# Side-chain replacements in a minibinder against a DUF4397 protein

The target is a DUF4397 domain-containing protein from Bacteroidota.

Target sequence: MSNSINVTKCDNELILIAYQWGASFELARILSGNYNSLDVTLDIEAGAYQGGVIVNGVNHPIPPSTHYLYLQPGEYTLVAIGIDWGGPQEFSFTFNGETYALPQNKNPTPDSGVVWTPSPISFTIPAS

Starting binder sequence: MTQEEIVAAAADLLKELSNDPNVKTDEEFLRHLDALKKKIGSKDGEEFYLLFEDILYRVMGRR

This is the structural model for those sequences.
């Protein structure tokens, strides 16, 4: 198992949060319009939390990238929220060797909204 | 309830209310949240409420 997330599809907005009883630590907010195929890696290491990353590909392609994030050792729950801004929707990331995906929905939605809330994922940041 | 169950419940409610045509304002969201908090139970309901409120503000871009 690794504490690494690889985001490969994002149409339109994906928010990734680590939750730990009464506290939340935003890891990433990824935004894409026309450039929704990605290769964005989030490597989560033990350390003091120093904020999440915002990856904005609304008006330009996002090059493959790796971002280093930090959480203090402990037990966490990963919460993913997929948001559609209208039109087609699609999301995909891997974590702990597993793929979590919302297959492309070709039926347009008239309003923006939350369209994807995959099952939360428990994970551990080990003591260093 | 486990932390994972509370998180799942909060995320599911957010998705459900986000797609409900009868819920159109932040005030309507919060009223639904309060009602469901009471159904879940007092201790788990408080954690659920705090998590849902946090996620709602992140989704609405207000934190």
């Amino acid at each position: 198992m690794s504490n690494s997330i690889n985001v490969t599809k994002c149409d339109n907005e994906l928010i990734l949060i680590a939750y730990q009883w009464g506290a939340s630590f935003e890891l990433a907010r990824i935004l894409s319009g026309n450039y929704n195929s990605l290769d964005v890696t989030l490597d989560i290491e033990a350390g003091a939390y120093q904020g999440g990353v915002i990856v904005n590909g609304v008006n330009h392609p996002i090059p493959p990238s790796t971002h280093y994030l930090y959480l203090q050792p402990g037990e966490y729950t990963l919460v993913a929220i997929g948001i559609d801004w209208g039109g087609p929707q699609e999301f995909s990331f891997t974590f702990n060797g597993e793929t979590y995906a919302l297959p492309q929905n070709k039926n347009p939605t008239p309003d923006s909204g939350v369209v994807w809330t995959p099952s939360p994922i428990s994970f551990t940041i080990p003591a260093s | 309830m486990t932390q994972e169950e509370i998180v799942a419940a909060a995320a599911d409610l957010l998705k459900e209310l986000s797609n409900d045509p009868n819920v159109k304002t932040d005030e309507e969201f919060l009223r639904h949240l309060d009602a469901l908090k009471k159904k879940i139970g007092s201790k788990d309901g408080e954690e659920f409420y705090l998590l849902f409120e946090d996620i709602l503000y992140r989704v609405m871009g207000r934190r």

All structures and effects on binding described here are computed predictions, not laboratory measurements.

## Design 1: R58K

Binder R58, in helix 3, rests against target I17, hydrogen-bonds to S24, forms a salt bridge with E26 and bonds through its backbone to R29. What happens with lysine here?

Result: Predicted binding is about the same, and the starting design stays. K58 keeps the contacts with target I17 and R29 but loses S24 and E26, suggesting that those two polar links add little net benefit.

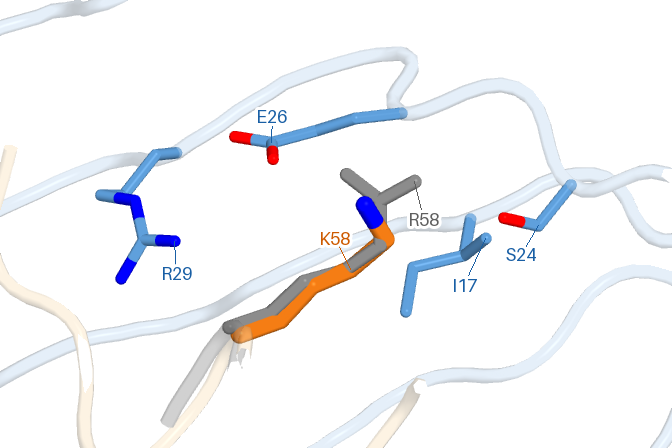
R58K beside target I17, S24, E26 and R29, with the old side chain gray, the new one orange and target residues blue. In every panel, a dashed line is a polar contact in that particular model; the text goes by what most predictions agree on, which may be fewer bonds.

## Design 2: S42G

Binder S42 lies in a loop and makes no lasting contact with the target. What does glycine do there?

Result: This is a far better predicted binder, and S42G is carried forward. G42 has no steady target partner either. Elsewhere, binder Q3 gains a hydrogen bond to the target's W21 backbone, binder E4 and I6 settle against target S122 and Y19 respectively, and binder V59 leaves target V114. Glycine may allow a loop shape that seats the helices more comfortably.

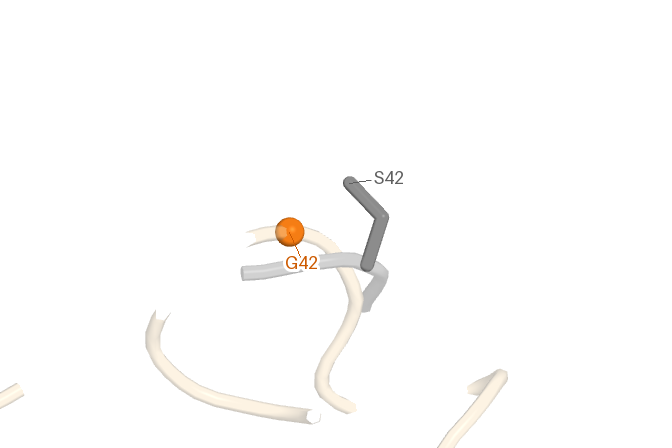
S42G, with no target residue near enough to be drawn.

## Design 3: L14M

Binder L14, in helix 1, lies against target V114. How does the more flexible methionine compare?

Result: The design is predicted to bind better and becomes the best design so far. M14 only grazes target V114, while binder V59 regains contact with that valine and binder R58 loses its hydrogen bond to target S24. These shifts do not clearly explain the gain.

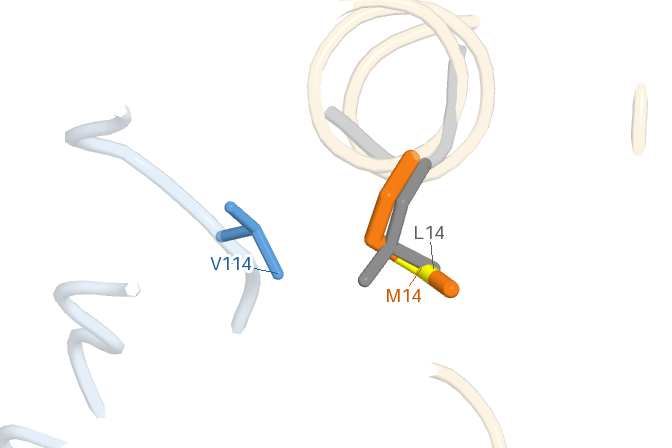
L14M beside target V114.

## Design 4: I6V + D12P + E47L

In helix 1, binder I6 touches target Y19 and W21, and binder D12 hydrogen-bonds to target T117. In helix 3, binder E47 lies against target W21 and hydrogen-bonds to Y19 and the G22 backbone. What follows from replacing all three?

Result: The combination is predicted to be very damaging and is dropped. The binder cannot be placed reliably on the target. Proline may disrupt helix 1, and leucine cannot make glutamate's hydrogen bonds, but the effects cannot be separated.

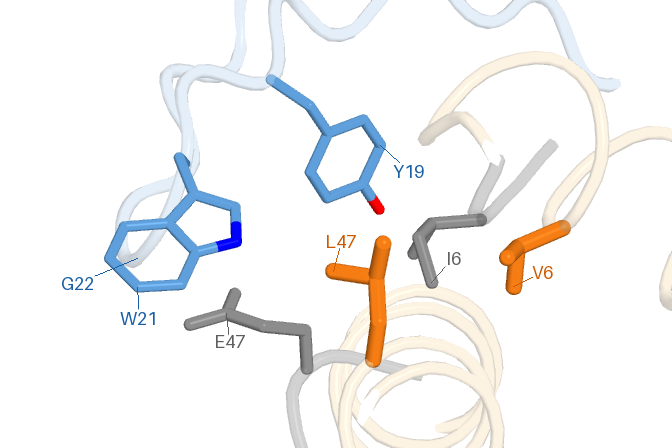
E47L and I6V near target Y19, W21 and G22.

## Design 5: M1V

Binder M1, in the loop at the start of the chain, just brushes target W21. What is the effect of valine?

Result: This is a poorer predicted binder, so M1 stays. V1 also makes only glancing contact with target W21, and binder R62 now touches target E13. The contacts offer no evident reason for the decline.

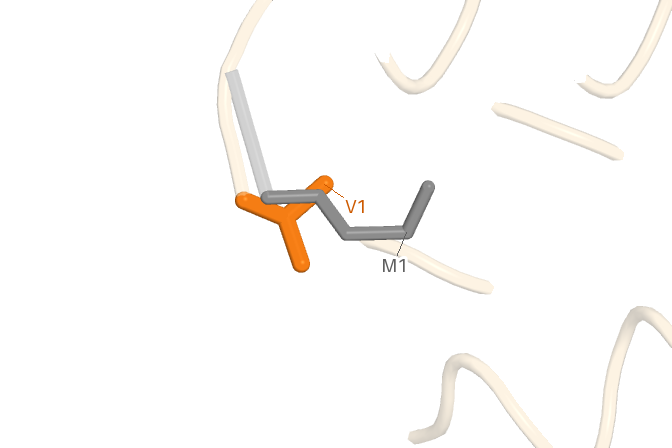
M1V, with no target residue within drawing range.

## Design 6: E4D + I6M + L51A

Binder E4 touches target P120 and S122 and hydrogen-bonds to the latter. Binder I6 meets target Y19 and W21, while binder L51 reaches target Y19 from helix 3. How do these replacements fare together?

Result: The design is predicted to bind far worse and is set aside. D4 bonds to target T77 and S122 but loses P120, M6 keeps only target W21, and A51 still touches target Y19. Binder E47 loses its hydrogen bonds to target Y19 and G22, as does binder D54 to target S24. Looser anchoring of helix 3 may be the cause.

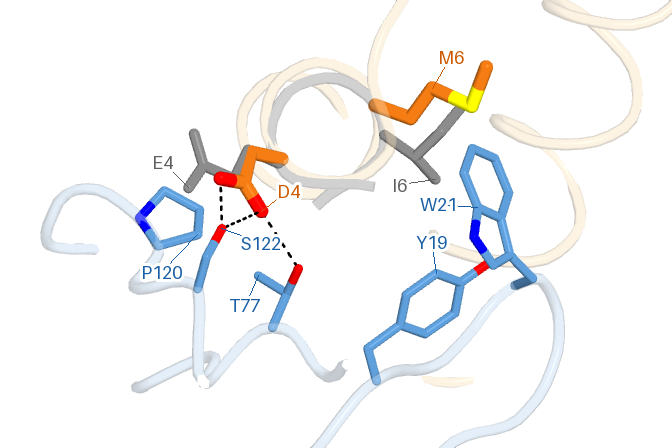
E4D and I6M among target Y19, W21, T77, P120 and S122.

## Design 7: I55S

Binder I55, in helix 3, sits against I81 on a target strand. What does a small polar side chain do here?

Result: I55S is predicted to be very damaging and is not kept. No dependable bound arrangement emerges. Serine probably leaves a hydrophobic patch uncovered while placing a hydroxyl group where it has no good partner.

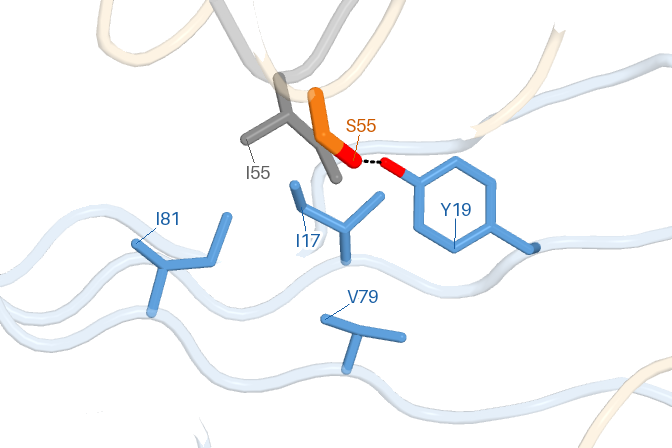
I55S with target I17, Y19, V79 and I81.

## Design 8: Q3E + D44N + E47F

Binder Q3, in helix 1, touches target Y19 and W21 and hydrogen-bonds to T77 and the W21 backbone. In helix 3, binder D44 has no steady partner, while binder E47 engages target Y19, W21 and G22. What does this combination do?

Result: It makes a far poorer predicted binder and is discarded. E3 keeps the backbone bond to target W21 and touches Q20, but loses Y19 and T77. N44 remains unengaged, and F47 retains only its packing against target W21. The missing hydrogen bonds plausibly contribute.

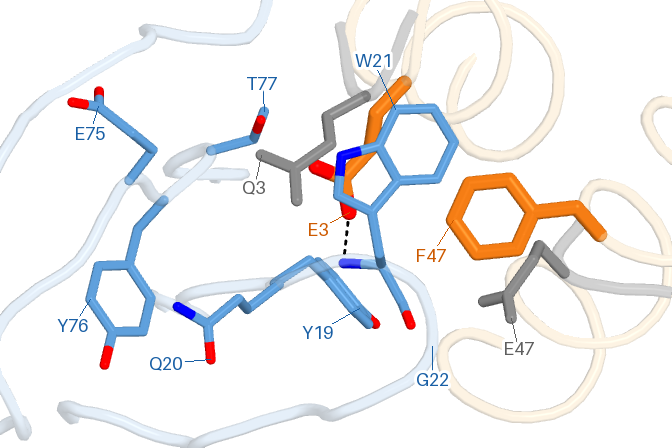
Q3E and E47F around target Y19, Q20, W21, G22 and T77.

## Design 9: V59Y

Binder V59, in helix 3, contacts target I83 and V114. How does a large aromatic side chain compare?

Result: V59Y is predicted to be tolerated, with about the same binding, and is not carried forward. Y59 keeps both contacts and adds target G113, while binder D12 loses its bond to target T117. There appears to be room for a ring, but little reward for it.

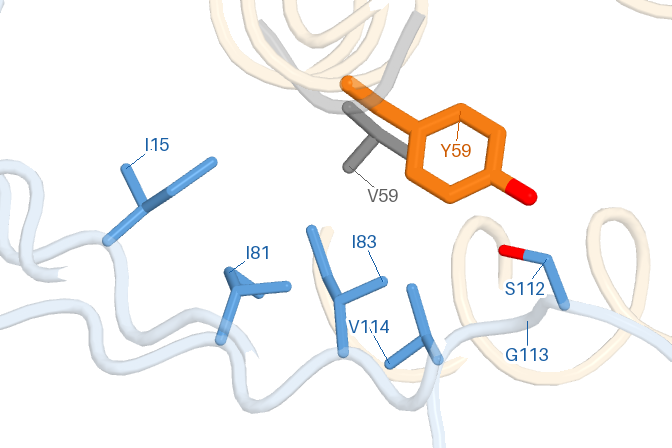
V59Y near target I81, I83, G113 and V114.

## Design 10: Q3W + M14Y + I55V

Binder Q3 engages target Y19, W21 and T77, binder M14 skims target V114, and binder I55 rests on target I81. What comes of two aromatic residues in helix 1 and a shorter side chain in helix 3?

Result: The design is predicted to bind far worse and is dropped. Its position on the target is too uncertain to assign contacts. Crowding by the rings and thinner packing at binder position 55 are both possible causes.

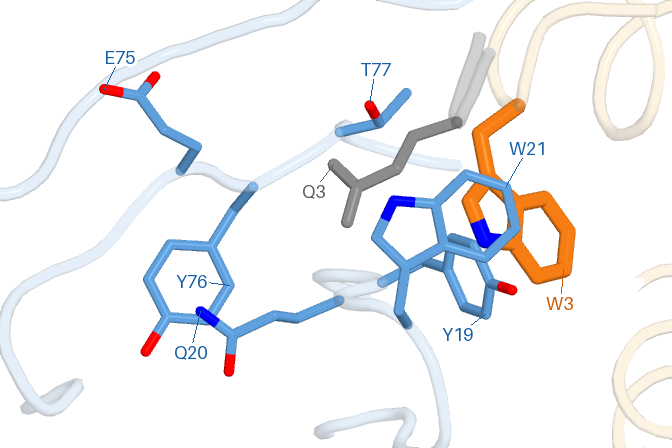
Q3W, with the variant overlaid on the earlier design's pose, near target Y19, Q20, W21 and T77.

## Design 11: K15L

Binder K15, in helix 1, stretches across target V114, V115 and T117. What happens when leucine takes its place?

Result: K15L is predicted to be advantageous and joins the best design so far. L15 touches both target valines, and binder M14 now packs against target V114. Binder Q3 gains a bond to the target's E75 backbone, binder N19 trades its bond to target V114 for contact with P110, and binder D12 loses target T117. Leucine probably suits this nonpolar surface better than a charged side chain does.

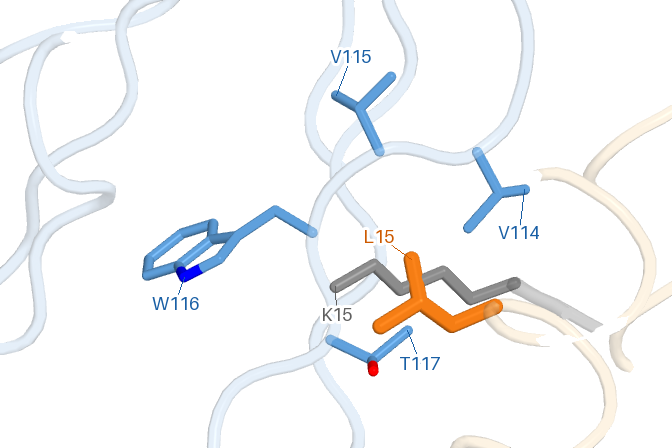
K15L beside target V114, V115, W116 and T117.

## Design 12: Q3E + I55M + R58Y

Binder Q3 now touches target Y19, Q20 and W21 and hydrogen-bonds to W21, E75 and T77. Binder I55 meets target I81, and binder R58 engages target I17, S24, E26 and R29. What is the net effect of replacing them?

Result: This is a poorer predicted binder and is not kept. M55 spreads over target Y19, V79 and I81, and Y58 keeps arginine's partners without the salt bridge. E3 loses target Y19, E75 and T77, and binder I6 and E47 also lose target Y19. These losses may outweigh the added packing, though no single replacement can be blamed.

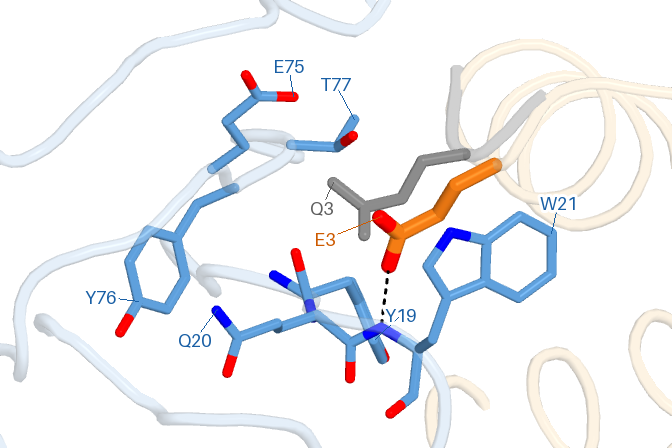
Q3E among target Y19, Q20, W21, E75 and T77.

## Design 13: E47F

Binder E47 lies against target W21 and hydrogen-bonds to Y19 and the G22 backbone. What does phenylalanine do as the only replacement?

Result: The design is predicted to bind far worse, so E47 stays. F47 touches target W21 but makes neither hydrogen bond, and binder Q3 loses links to target Y19, W21 and E75. Binder D54 and I55 gain contact with target Y19, apparently without compensating. Packing against the tryptophan seems insufficient here.

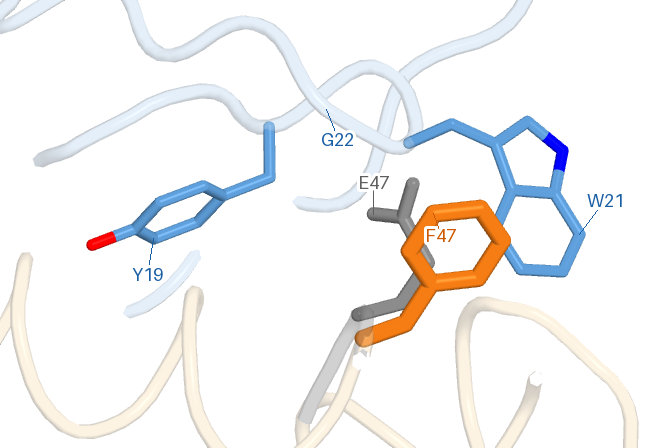
E47F next to target Y19, W21 and G22.

## Design 14: A11Q + L15S + R63W

In helix 1, binder A11 touches target T117 and binder L15 covers target V114 and V115. Binder R63, in the terminal loop, sits near the like-charged target R29. How does this set fare?

Result: It is predicted to be damaging and is left behind. Q11 keeps target T117 and bonds to the A80 and P118 backbones, while W63 finds no steady partner. S15 hardly reaches the target, and binder V59 and R58 lose target V114 and S24 respectively. Uncovering the valines is a likely cost, consistent with design 11.

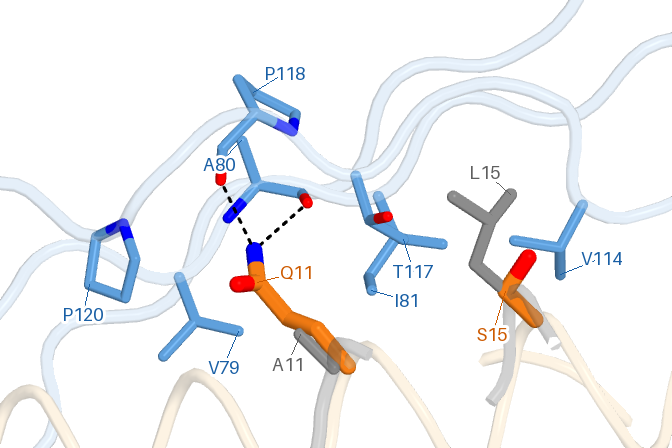
A11Q and L15S with target A80, V114, T117 and P118.

## Design 15: E47K

Binder E47 offers hydrogen-bond acceptors to target Y19 and the G22 backbone while leaning on W21. What does reversing its charge do?

Result: E47K gives a far poorer predicted binder and is rejected. Like phenylalanine, lysine keeps only the contact with target W21, and binder Q3 loses the same links. The shared pattern from such different side chains points to the loss of the carboxylate as the likely cause.

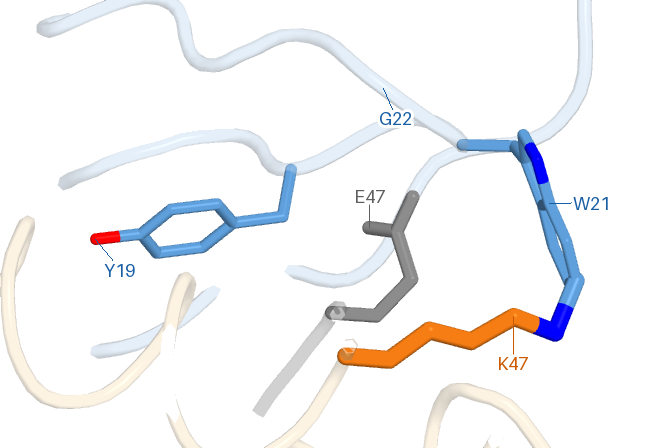
E47K next to target Y19, W21 and G22.

## Design 16: M14L + L33A + L51V

Binder M14 touches target V114, binder L51 touches target Y19, and binder L33, in helix 2, has no lasting target contact. What follows from restoring leucine at position 14 and shortening the other two?

Result: The design is predicted to bind better, and all three replacements are carried forward. L14 and V51 keep the same partners, and A33 stays unengaged. Binder D54 gains packing and a hydrogen bond with target Y19, binder K43 reaches target W21, and binder Q3 loses its bonds to that tryptophan. The smaller V51 may make room for D54, but its contribution is not isolated.

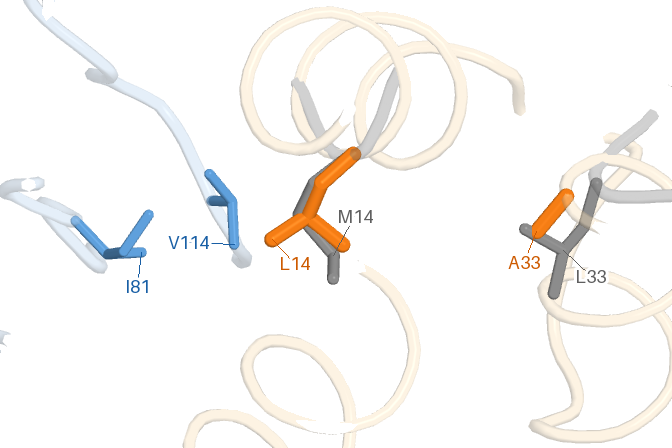
M14L and L33A, with target I81 and V114.

## Design 17: Q3V + A11L + V51E

Binder Q3 touches target Q20 and W21 and bonds to T77 and the Y19 backbone. Binder A11 meets target T117, and binder V51 meets target Y19. What do these changes in size and polarity do?

Result: Together they are predicted to be tolerated, with little change in binding, and the best design so far stands. V3 packs against target Y19, Q20 and W21, L11 extends to target V79, I81 and P120, and E51 still touches target Y19. Added packing may offset the loss of Q3's hydrogen bonds and of binder I55's contact with target I81.

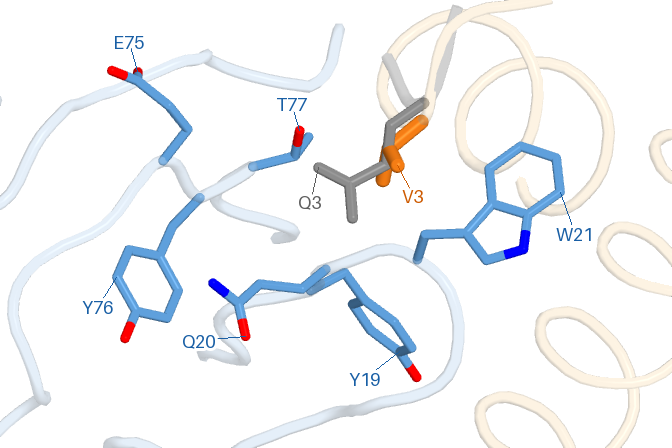
Q3V near target Y19, Q20, W21 and T77.

## Design 18: E4K + N19K + I55M

In helix 1, binder E4 hydrogen-bonds to target S122 and binder N19 touches target P110. Binder I55 rests on target Y19 and I81. How do two lysines and a methionine compare?

Result: This is a better predicted binder, and all three are kept. K4 exchanges the hydrogen bond for packing against target P120, and K19 has no steady contact. M55 spans target Y19, V79 and I81, and binder V59 also reaches target I81. Fuller hydrophobic coverage may help, but I55M also appears in the poorer design 12 and cannot take sole credit.

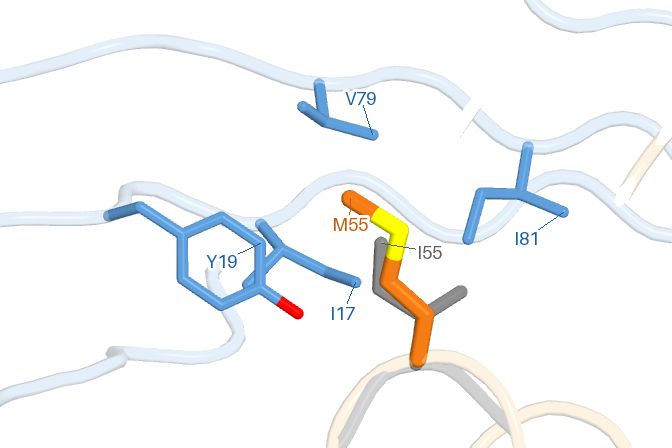
I55M with target I17, Y19, V79 and I81.

## The best design overall

Design 18 ranks highest and is predicted to bind far better than the start, from which it differs by E4K + K15L + N19K + L33A + S42G + L51V + I55M.

Final binder sequence: MTQKEIVAAAADLLLELSKDPNVKTDEEFLRHADALKKKIGGKDGEEFYLVFEDMLYRVMGRR

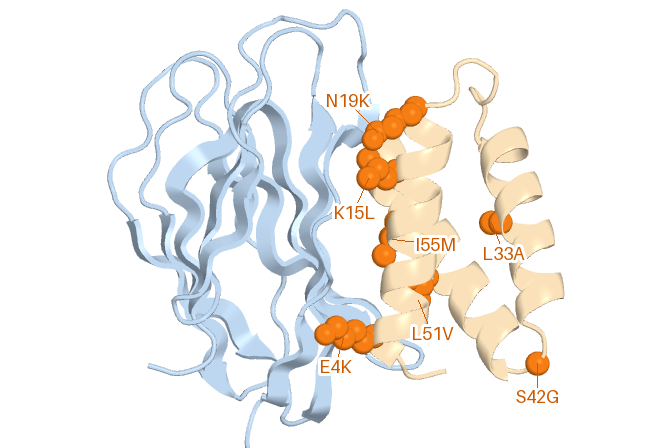
The whole final complex, with the target pale blue, the binder pale orange and side chains that differ from the start as orange spheres.

## What this target wants from a binder

The predictions favor nonpolar side chains on helices 1 and 3 covering the target's strands. Binder L14 and L15 cover target V114, with L15 extending to V115, while binder V7, V51, M55 and V59 together cover target Y19, V79, I81 and I83. Single replacements support leucine over lysine at binder position 15 and a sizeable hydrophobic residue over serine at 55. Away from the interface, glycine is favored at binder loop position 42.

Among polar residues, the clearest preference is for binder E47, which lies against target W21 and hydrogen-bonds to the G22 backbone. Binder Q3, D54 and R58 add bonds to target Y19, T77, S24, E26 and R29. There is some freedom in the binder: position 58 accepts lysine, 59 accepts tyrosine, and 3 accepts valine in one combination.

The predictions argue against phenylalanine or lysine at binder position 47, serine at 55 and, for unclear reasons, valine at 1. Glutamate at 3, proline at 12 and serine at 15 also warrant caution, although each appears only alongside other replacements.